# An antibody Fv against a sugar metabolism transcriptional regulator

The starting design is an antibody Fv that sits across the N-terminal part of a sugar metabolism transcriptional regulator from Pseudomonadota. Nothing here is measured, and all structures and outcomes come from computational prediction.

Target: MILSELTGYLAEHGRVALKDLSYRFDASPDALRGMLATLERKGRIRRVEGGAACAATCSKCDPDAMETYEWLGQARPDADPSP

Starting Fv, numbered sequentially along each chain: VH: QVQLVQSGAEVKKPGSSVKVSCKASGYNVADDQIHWVRQAPGQGLEWIGYILDIVGHREYNQKFKDKATITADESTNTAYMELSSLRSEDTAVYYCARWSFYDSYWGQGTLVTVSS VL: DIQMTQSPSTLSASVGDRVTITCSASSSVDKLHWYQQKPGKAPKLLIYTASNLQSGVPARFSGSGSGTEFTLTISSLQPDDFATYYCHQRDGYSATFGQGTKVEVK

In silico complex, binder last:
């Protein structure tokens, strides 16, 4: 199930750019935003805007590359999930 | 265990339409991408598109955007692909598939034959 | 659109031969996959992400490459290996297959 795989990936990595999720799951950013919105409504993640340092010092940052999501600390119930 | 079982072979006339079904078992069809791929006789594999029904998202190969319509019905756990305005060059085996990072599951294929 | 060209298109080989198939992409591909297909059957995944052997696939199969050039190798061809092989890549917007390489009995 892609939603549980997405949840597990975020829990494992803590903070992940939308571009990296799109690469990992072979899903468009818009499809991922739909799923991420569900996790955000449930309080499992939050959207983190691009870092102030990047926004202040990097006028060439791709906005989608800077769109980042942070895991909010729910430990996974399964310590060793099988892929 | 994940299985995808497709509807049987179809023989159609030019100008008609066909709807191929792909019944999933072992998971909810809405919860993953379902891809459609075709293979004309003696030819290679050609991607048509996918649906991710949980968020109402679809992507199509531009070649097929006016030919194919991909849908899913969670109540029957079935994905569908409808082909319209059939022509003889649409004769092919059509596959549904679920792809993940480590795994690949395919239906058995559905032969659609378009002939006068 | 990433276009992928396999070489050769057809290969005649004998049992025991070392077989090499290449896939060239029009732009860089990070996750290239290899499929095997036999007549009347759906494709079967052999190698994911260039070099990772799928569970249950014999060790005589291997993959290598990065960027735009990728290789599938069968170290000692067996009778079960006569088939058509496809390279494949996808992202969230599209998916592409190479045109295929048919490995047939010499």
């Amino acid at each position: 199930m892609i939603l549980s795989e997405l949840t597990g990936y975020l829990a494992e990595h803590g903070r992940v750019a939308l571009k990296d999720l799109s690469y990992r799951f072979d899903a468009s950013p818009d499809a991922l935003r739909g799923m991420l919105a569900t996790l955000e409504r449930k309080g499992r993640i939050r959207r983190v805007e691009g870092g102030a340092a990047c926004a202040a010092t990097c006028s060439k940052c791709d906005p989608d590359a800077m769109e980042t999501y942070e895991w909010l600390g729910q430990a996974r119930p399964d310590a060793d999930p099988s892929p | 265990q994940v299985q995808l079982v497709q509807s049987g072979a179809e023989v159609k006339k030019p100008g008609s339409s066909v709807k191929v079904s792909c019944k999933a078992s072992g998971y909810n069809v809405a919860d993953d991408q379902i891809h459609w791929v075709r293979q004309a006789p003696g030819q290679g594999l050609e991607w048509i598109g996918y649906i991710l029904d949980i968020v109402g998202h679809r992507e199509y190969n531009q070649k097929f955007k006016d030919k194919a319509t991909i849908t899913a019905d969670e109540s029957t756990n079935t994905a569908y692909m409808e082909l319209s305005s059939l022509r003889s060059e649409d004769t092919a085996v059509y596959y549904c598939a679920r792809w993940s990072f480590y795994d690949s599951y395919w239906g058995q294929g559905t032969l659609v034959t378009v002939s006068s | 659109d990433i276009q992928m060209t396999q070489s050769p298109s057809t290969l005649s080989a004998s049992v025991g031969d070392r077989v090499t198939i290449t896939c060239s992409a029009s732009s860089s591909v990070d996750k290239l996959h290899w499929y095997q297909q036999k007549p009347g059957k759906a494709p079967k995944l052999l190698i994911y992400t260039a070099s990772n052997l799928q569970s249950g696939v014999p060790a005589r199969f291997s993959g290598s490459g990065s960027g735009t050039e990728f290789t599938l190798t069968i170290s000692s061809l067996q009778p079960d290996d006569f088939a058509t092989y496809y390279c494949h890549q996808r992202d969230g917007y599209s998916a592409t297959f190479g045109q295929g390489t048919k490995v047939e009995v010499k």

VH Asp31 holds the target's Met1 and Ile2, while VH Phe101 lies against its Arg24. CDR-H2 covers the target helix carrying Ala31, Gly34 and Met35. Between these patches, the target's Asp26–Ser28 loop hydrogen bonds with VH Gln33 and His57, and Asp26 forms salt bridges with VL Lys31 and Arg90. VL also touches the target's Tyr23, Ser28 and Pro29.

## CDR-H3, CDR-H1 and the VL loops

The first design combines VH S100R in CDR-H3 with VL A95S in CDR-L3, where neither original residue has a steady target contact. Computed binding goes up, making this the working design. VH Arg100 forms a salt bridge with the target's Glu5, while VL Ser95 still makes no lasting contact. The charge pair is a tempting explanation, but this comparison cannot separate the two mutations.

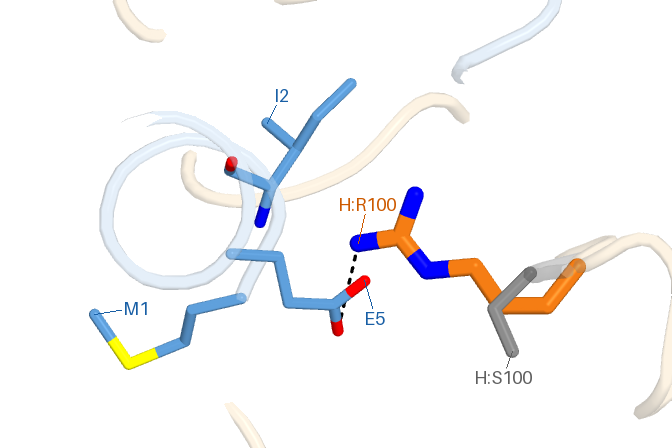
VH S100R beside the target's Met1, Ile2 and Glu5, with the old side chain gray, the new one orange and target residues blue. Each close-up shows one of several predicted models, with close polar atoms joined by dashes; only those that persist from model to model count as bonds in the text.

Next, VH D32N is paired with VL D30Y. VH Asp32 rests on the target's Met1 and hydrogen bonds to the Ile2 backbone, and VL Asp30 lies against its Tyr23. The pair is predicted to be very damaging, and the model cannot place the Fv reliably. Each mutation removes a negative charge from a contact site, but either could be responsible.

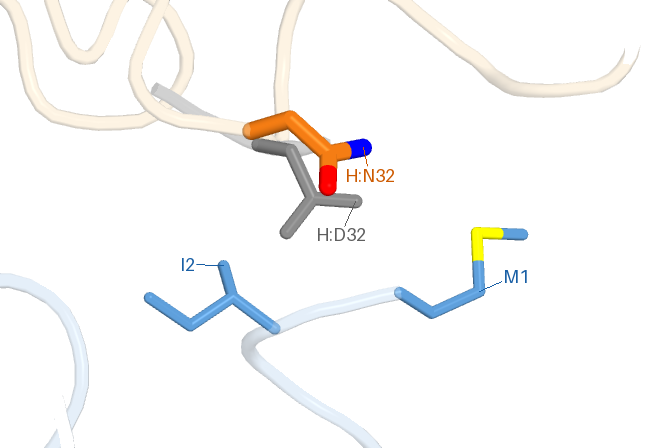
VH D32N with the target's Met1 and Ile2.

VL D91E lengthens a CDR-L3 residue that only grazes the target's Asp26. By the model, this design is far less likely to bind, and its pose is uncertain. A longer acid might crowd Asp26 or distort CDR-L3, though so faint a contact hardly explains the size of the effect.

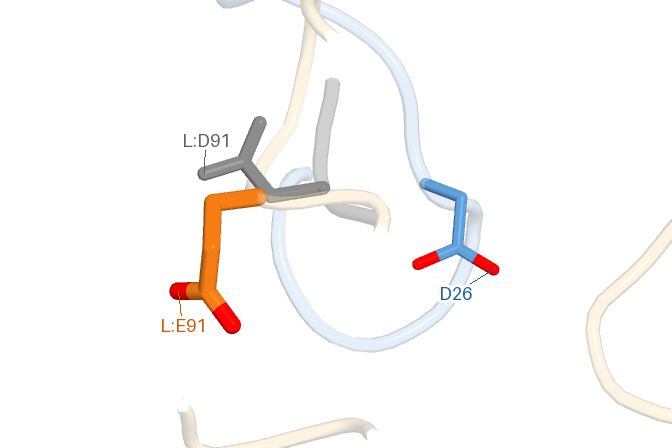
VL D91E with the target's Asp26.

VH Q33Y comes together with VL K31R. VH Gln33 hydrogen bonds to the target's Asp26 backbone. VL Lys31 pairs with the Asp26 side chain, lies along Tyr23 and hydrogen bonds to the Tyr23 backbone. Computed binding drops sharply, with no dependable pose. Both replacements are larger, so crowding around Asp26 is plausible.

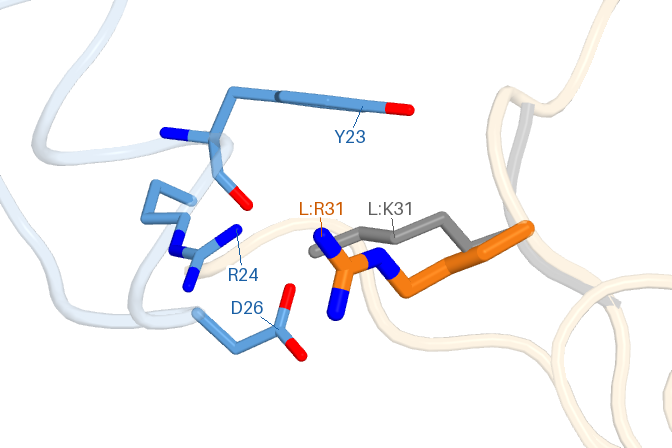
VL K31R, laid onto the earlier design's pose, with the target's Tyr23, Arg24 and Asp26.

## CDR-H3 and CDR-H2

VH F101R replaces a ring that, in the working design, just brushes the target's Arg24. The mutation is predicted to be advantageous and is carried forward. VH Arg101 lies against Arg24, bringing two positive charges close together. Arginines can stack through their flat guanidinium groups, which may soften the repulsion, but the contacts do not really account for the gain.

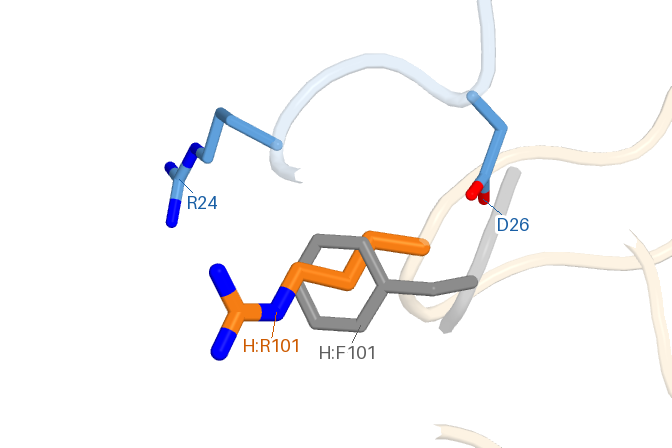
VH F101R with the target's Arg24 and Asp26.

In CDR-H2, VH Y50D swaps out a tyrosine that lightly touches the target's Asp26, Ala27 and Ser28. Computed binding goes down. VH Asp50 only skims Ser28, and although VH Arg101 gains contact with Tyr23, hydrogen bonds are lost from VH Gln33 to Asp26, VH His57 to Ser28 and VL Lys31 to Tyr23. VH Glu59 also ends up near the target's Asp30. The ring may support the surrounding contacts in a way that a small acid cannot.

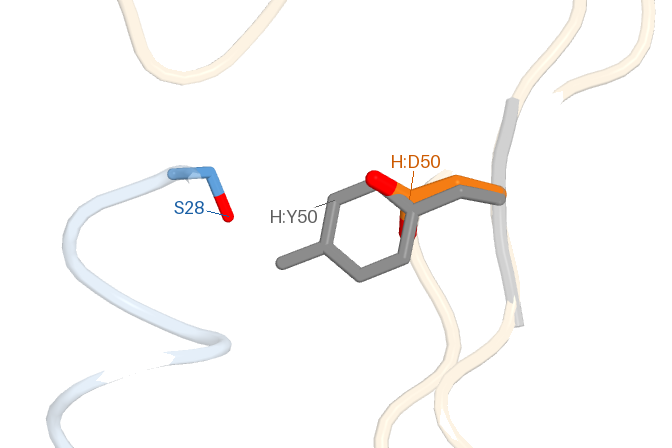
VH Y50D with the target's Ser28, the old binder laid onto the new pose.

VH R101Y puts a ring in place of the arginine that lies against the target's Arg24. The model finds this design less likely to bind. That is despite VH Tyr101 keeping the contact, adding a hydrogen bond to Arg24 and removing the like-charge pairing. The local contacts offer no explanation, and VH Arg101 stays.

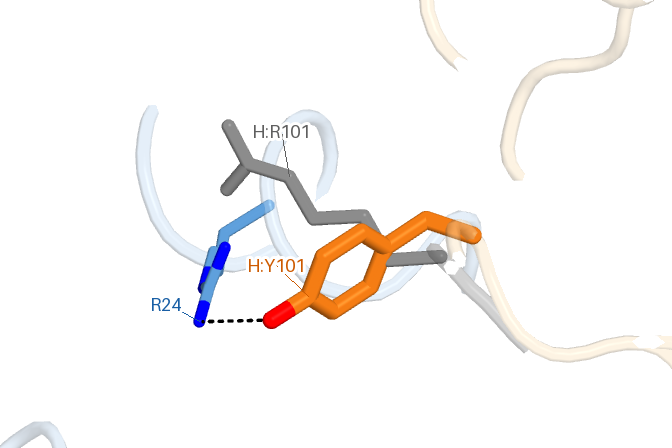
VH R101Y with the target's Arg24.

Another design joins VH Y50R with VL K31R, changing both the tyrosine at the edge of the target's loop and the lysine that holds its Tyr23 and Asp26. Computed binding falls steeply, and no convincing complex emerges. Both designs containing VL K31R fare this way, which casts suspicion on it, although it is never tested alone.

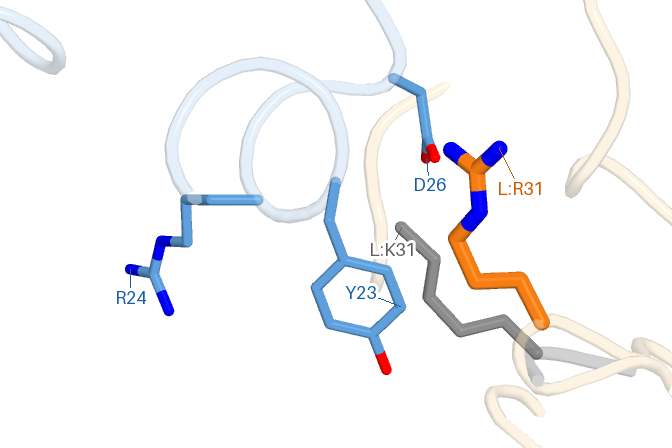
VL K31R from the VH Y50R design, laid onto the earlier pose, with the target's Tyr23, Arg24 and Asp26.

VH V55P alters a CDR-H2 residue that covers the target's Ala31, Gly34 and Met35. This is predicted to be damaging. VH Pro55 keeps Ala31 and Gly34 but loses Met35, while VH Tyr50 gains a hydrogen bond to the Ser28 backbone. The lost hydrophobic contact, or proline's constraint on the CDR, probably outweighs that bond.

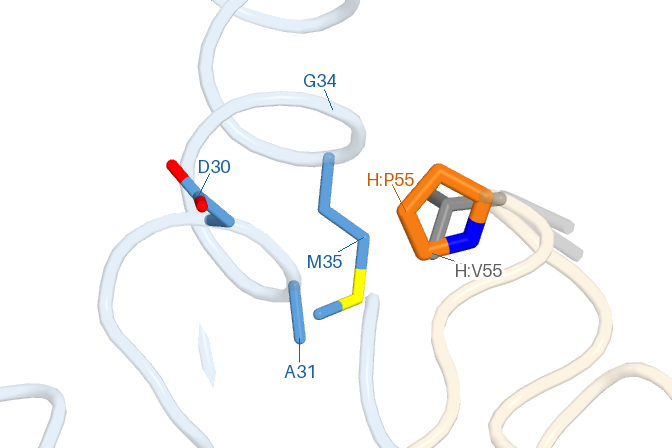
VH V55P with the target's Asp30, Ala31, Gly34 and Met35.

## Around the target's Asp26–Ser28 loop

VH Q33L exchanges the glutamine that hydrogen bonds to the target's Asp26 backbone for a nonpolar residue of similar size. Computed binding goes up substantially, and this becomes the working design. VH Leu33 settles against Ala27, VH Tyr50 hydrogen bonds to the Ser28 backbone, and VH Glu59 comes into contact with Ser28. A hydrophobic fit at Ala27 appears to be worth more than the old bond, perhaps because it seats the whole loop better.

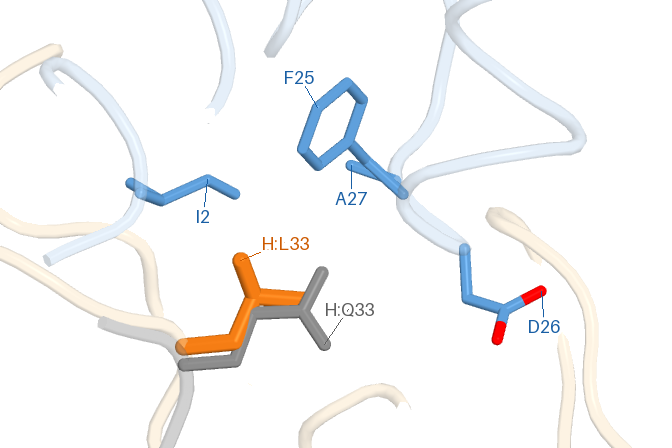
VH Q33L with the target's Ile2, Phe25, Asp26 and Ala27.

VH H57L is a similar polar-to-leucine swap, at a histidine that hydrogen bonds to the target's Ser28 and leans on its Asp30 and Ala31. By the model, the Fv is much less likely to bind and has no well-defined placement. Leucine cannot supply the hydrogen bond, and it probably suits the polar surroundings of Ser28 and Asp30 poorly.

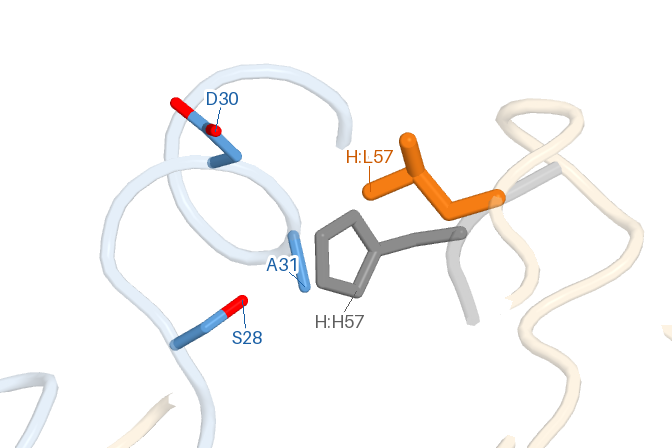
VH H57L with the target's Ser28, Asp30 and Ala31.

VL G92R adds a long side chain to a CDR-L3 glycine that forms a backbone-to-backbone hydrogen bond with the target's Ser28. The mutation is predicted to be severely damaging. VL Arg92 keeps that bond, touches Ser22 and Pro29, and even forms a salt bridge with Asp64. However, VH Leu33 loses Ala27, VH Glu59 loses Ser28, and VL Lys31 no longer lies along Tyr23. The arginine seems to win its contacts by shifting the center of the interface.

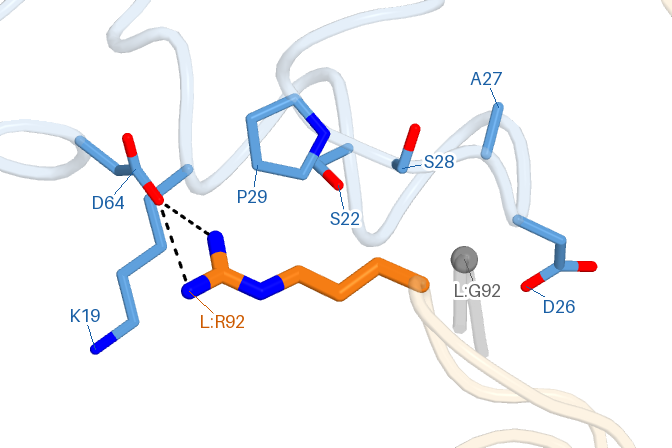
VL G92R with target residues including Ser22, Ser28, Pro29 and Asp64.

## The target's N-terminus and the VH loops

VH D32E extends an aspartate that now has only a glancing contact with the target's Ile2. The change is predicted to be tolerated, with no clear gain, and is not kept. VH Glu32 reaches Met1 and hydrogen bonds to its backbone. Contacts with a chain end, which is often mobile, may be worth little.

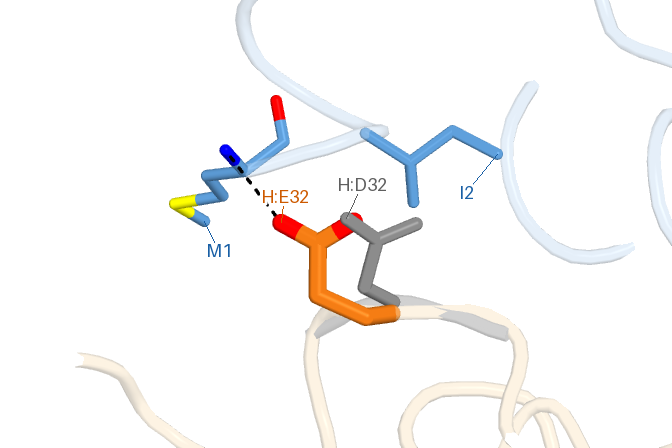
VH D32E with the target's Met1 and Ile2.

VH R100S restores the original serine in place of the arginine paired with the target's Glu5. Computed binding stays about the same, and the working design keeps Arg100. VH Ser100 has no steady target contact, so the salt bridge looks dispensable, at least by this stage. That is a reason not to credit it with the first design's gain.

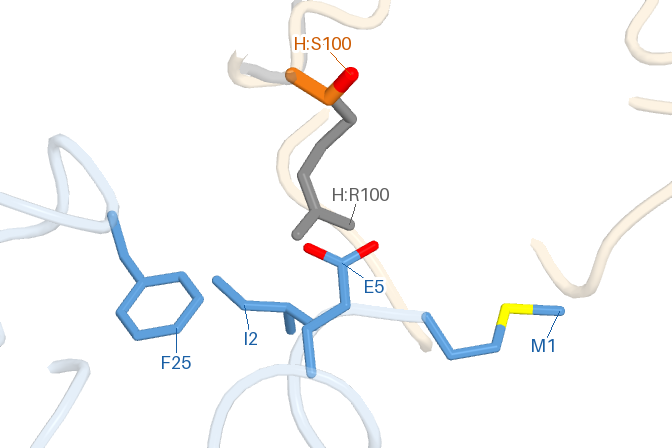
VH R100S with the target's Met1, Ile2, Glu5 and Phe25.

VH L33Y and VL D30I together change the leucine on the target's Ala27 and the aspartate on its Tyr23. Computed binding goes down heavily, leaving the pose unresolved. Tyrosine may be too bulky at VH 33, which would also fit the Q33Y design. Losing VL Asp30 would equally fit the D30Y design, so the cause remains open.

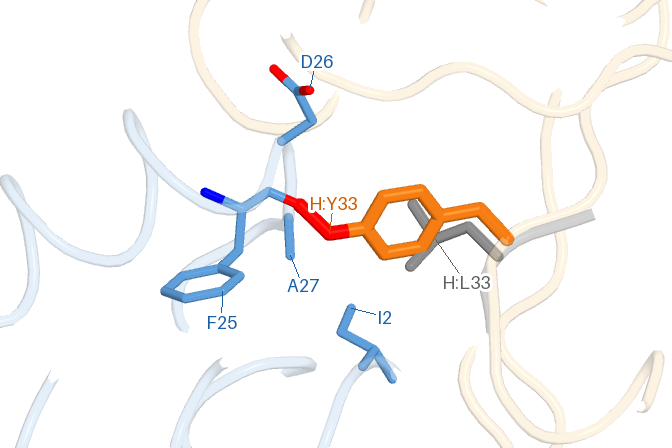
VH L33Y with the target's Ile2, Phe25, Asp26 and Ala27.

VH Y50E replaces the tyrosine that now hydrogen bonds to the target's Ser28 backbone. The resulting design is less likely to bind, by the model. VH Glu50 makes its own hydrogen bond to Ser28, and VH Leu33 and Leu52 pick up Ala31 and Ile2 respectively. But VH His57 loses its bond to Ser28, VH Glu59 leaves Ser28 and approaches the target's Asp30, and VL Asp30 loses Tyr23. As with Y50D, an acid here seems to upset its neighbors.

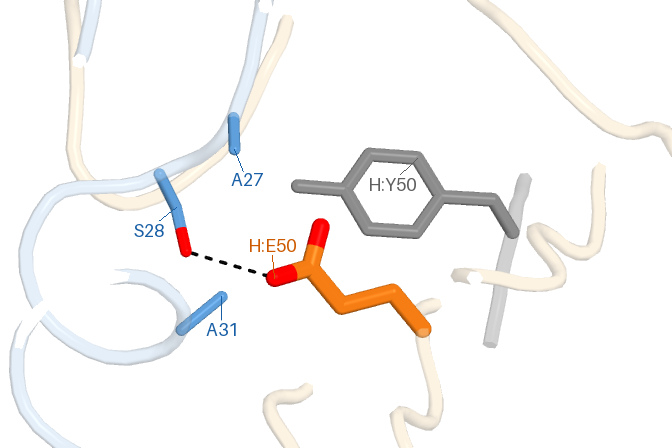
VH Y50E with the target's Ala27, Ser28 and Ala31.

VH R101N puts a short, neutral residue in place of the arginine near the target's Arg24. Computed binding declines, so the arginine is retained. VH Asn101 makes only faint contact with Arg24 and Asp26. With phenylalanine, tyrosine and asparagine all behind it, arginine may be favored for its reach or for its charge near the acidic Asp26, though no such salt bridge is seen.

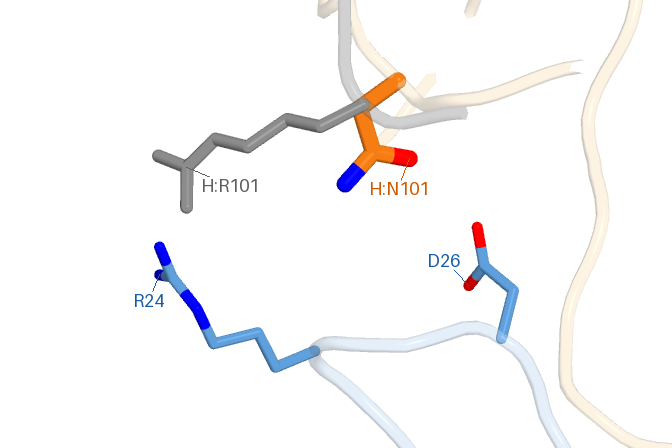
VH R101N with the target's Arg24 and Asp26.

## The overall interface

The best design carries VH Q33L, S100R and F101R plus VL A95S. It has a confidently modelled interface and is predicted to be far more likely to bind than the starting Fv.

Final Fv: VH: QVQLVQSGAEVKKPGSSVKVSCKASGYNVADDLIHWVRQAPGQGLEWIGYILDIVGHREYNQKFKDKATITADESTNTAYMELSSLRSEDTAVYYCARWRRYDSYWGQGTLVTVSS VL: DIQMTQSPSTLSASVGDRVTITCSASSSVDKLHWYQQKPGKAPKLLIYTASNLQSGVPARFSGSGSGTEFTLTISSLQPDDFATYYCHQRDGYSSTFGQGTKVEVK

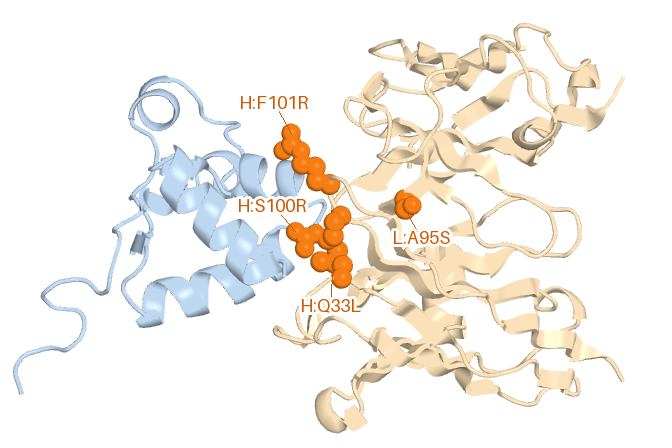
The whole final complex, with the target pale blue, the Fv pale orange and side chains that differ from the start as orange spheres.

The predictions favor a close fit around the target's Asp26–Ser28 loop. Ala27 wants a medium-sized hydrophobic partner, as in VH Leu33. Ser28 wants hydrogen bonds, supplied by VH Tyr50, His57 and Glu59 and the backbone of VL Gly92. Asp26 is met by positive charge from VL Lys31 and Arg90, and VL Asp30 and Lys31 flank Tyr23.

At the edges, the model favors nonpolar cover for the target's Met35, as VH Leu52 and Val55 provide, and arginine at VH 101 despite the neighboring Arg24. The salt bridge to Glu5 and extra contact with Met1 appear optional.

The predictions argue against acids at VH 50, proline at VH 55, leucine at VH 57, glutamate at VL 91 and arginine at VL 92. Tyrosine at VH 33, arginine at VL 31 and replacing VL Asp30 are suspect, but only from paired mutations. Above all, they disfavor adding a contact at the expense of the grip on the target's central loop.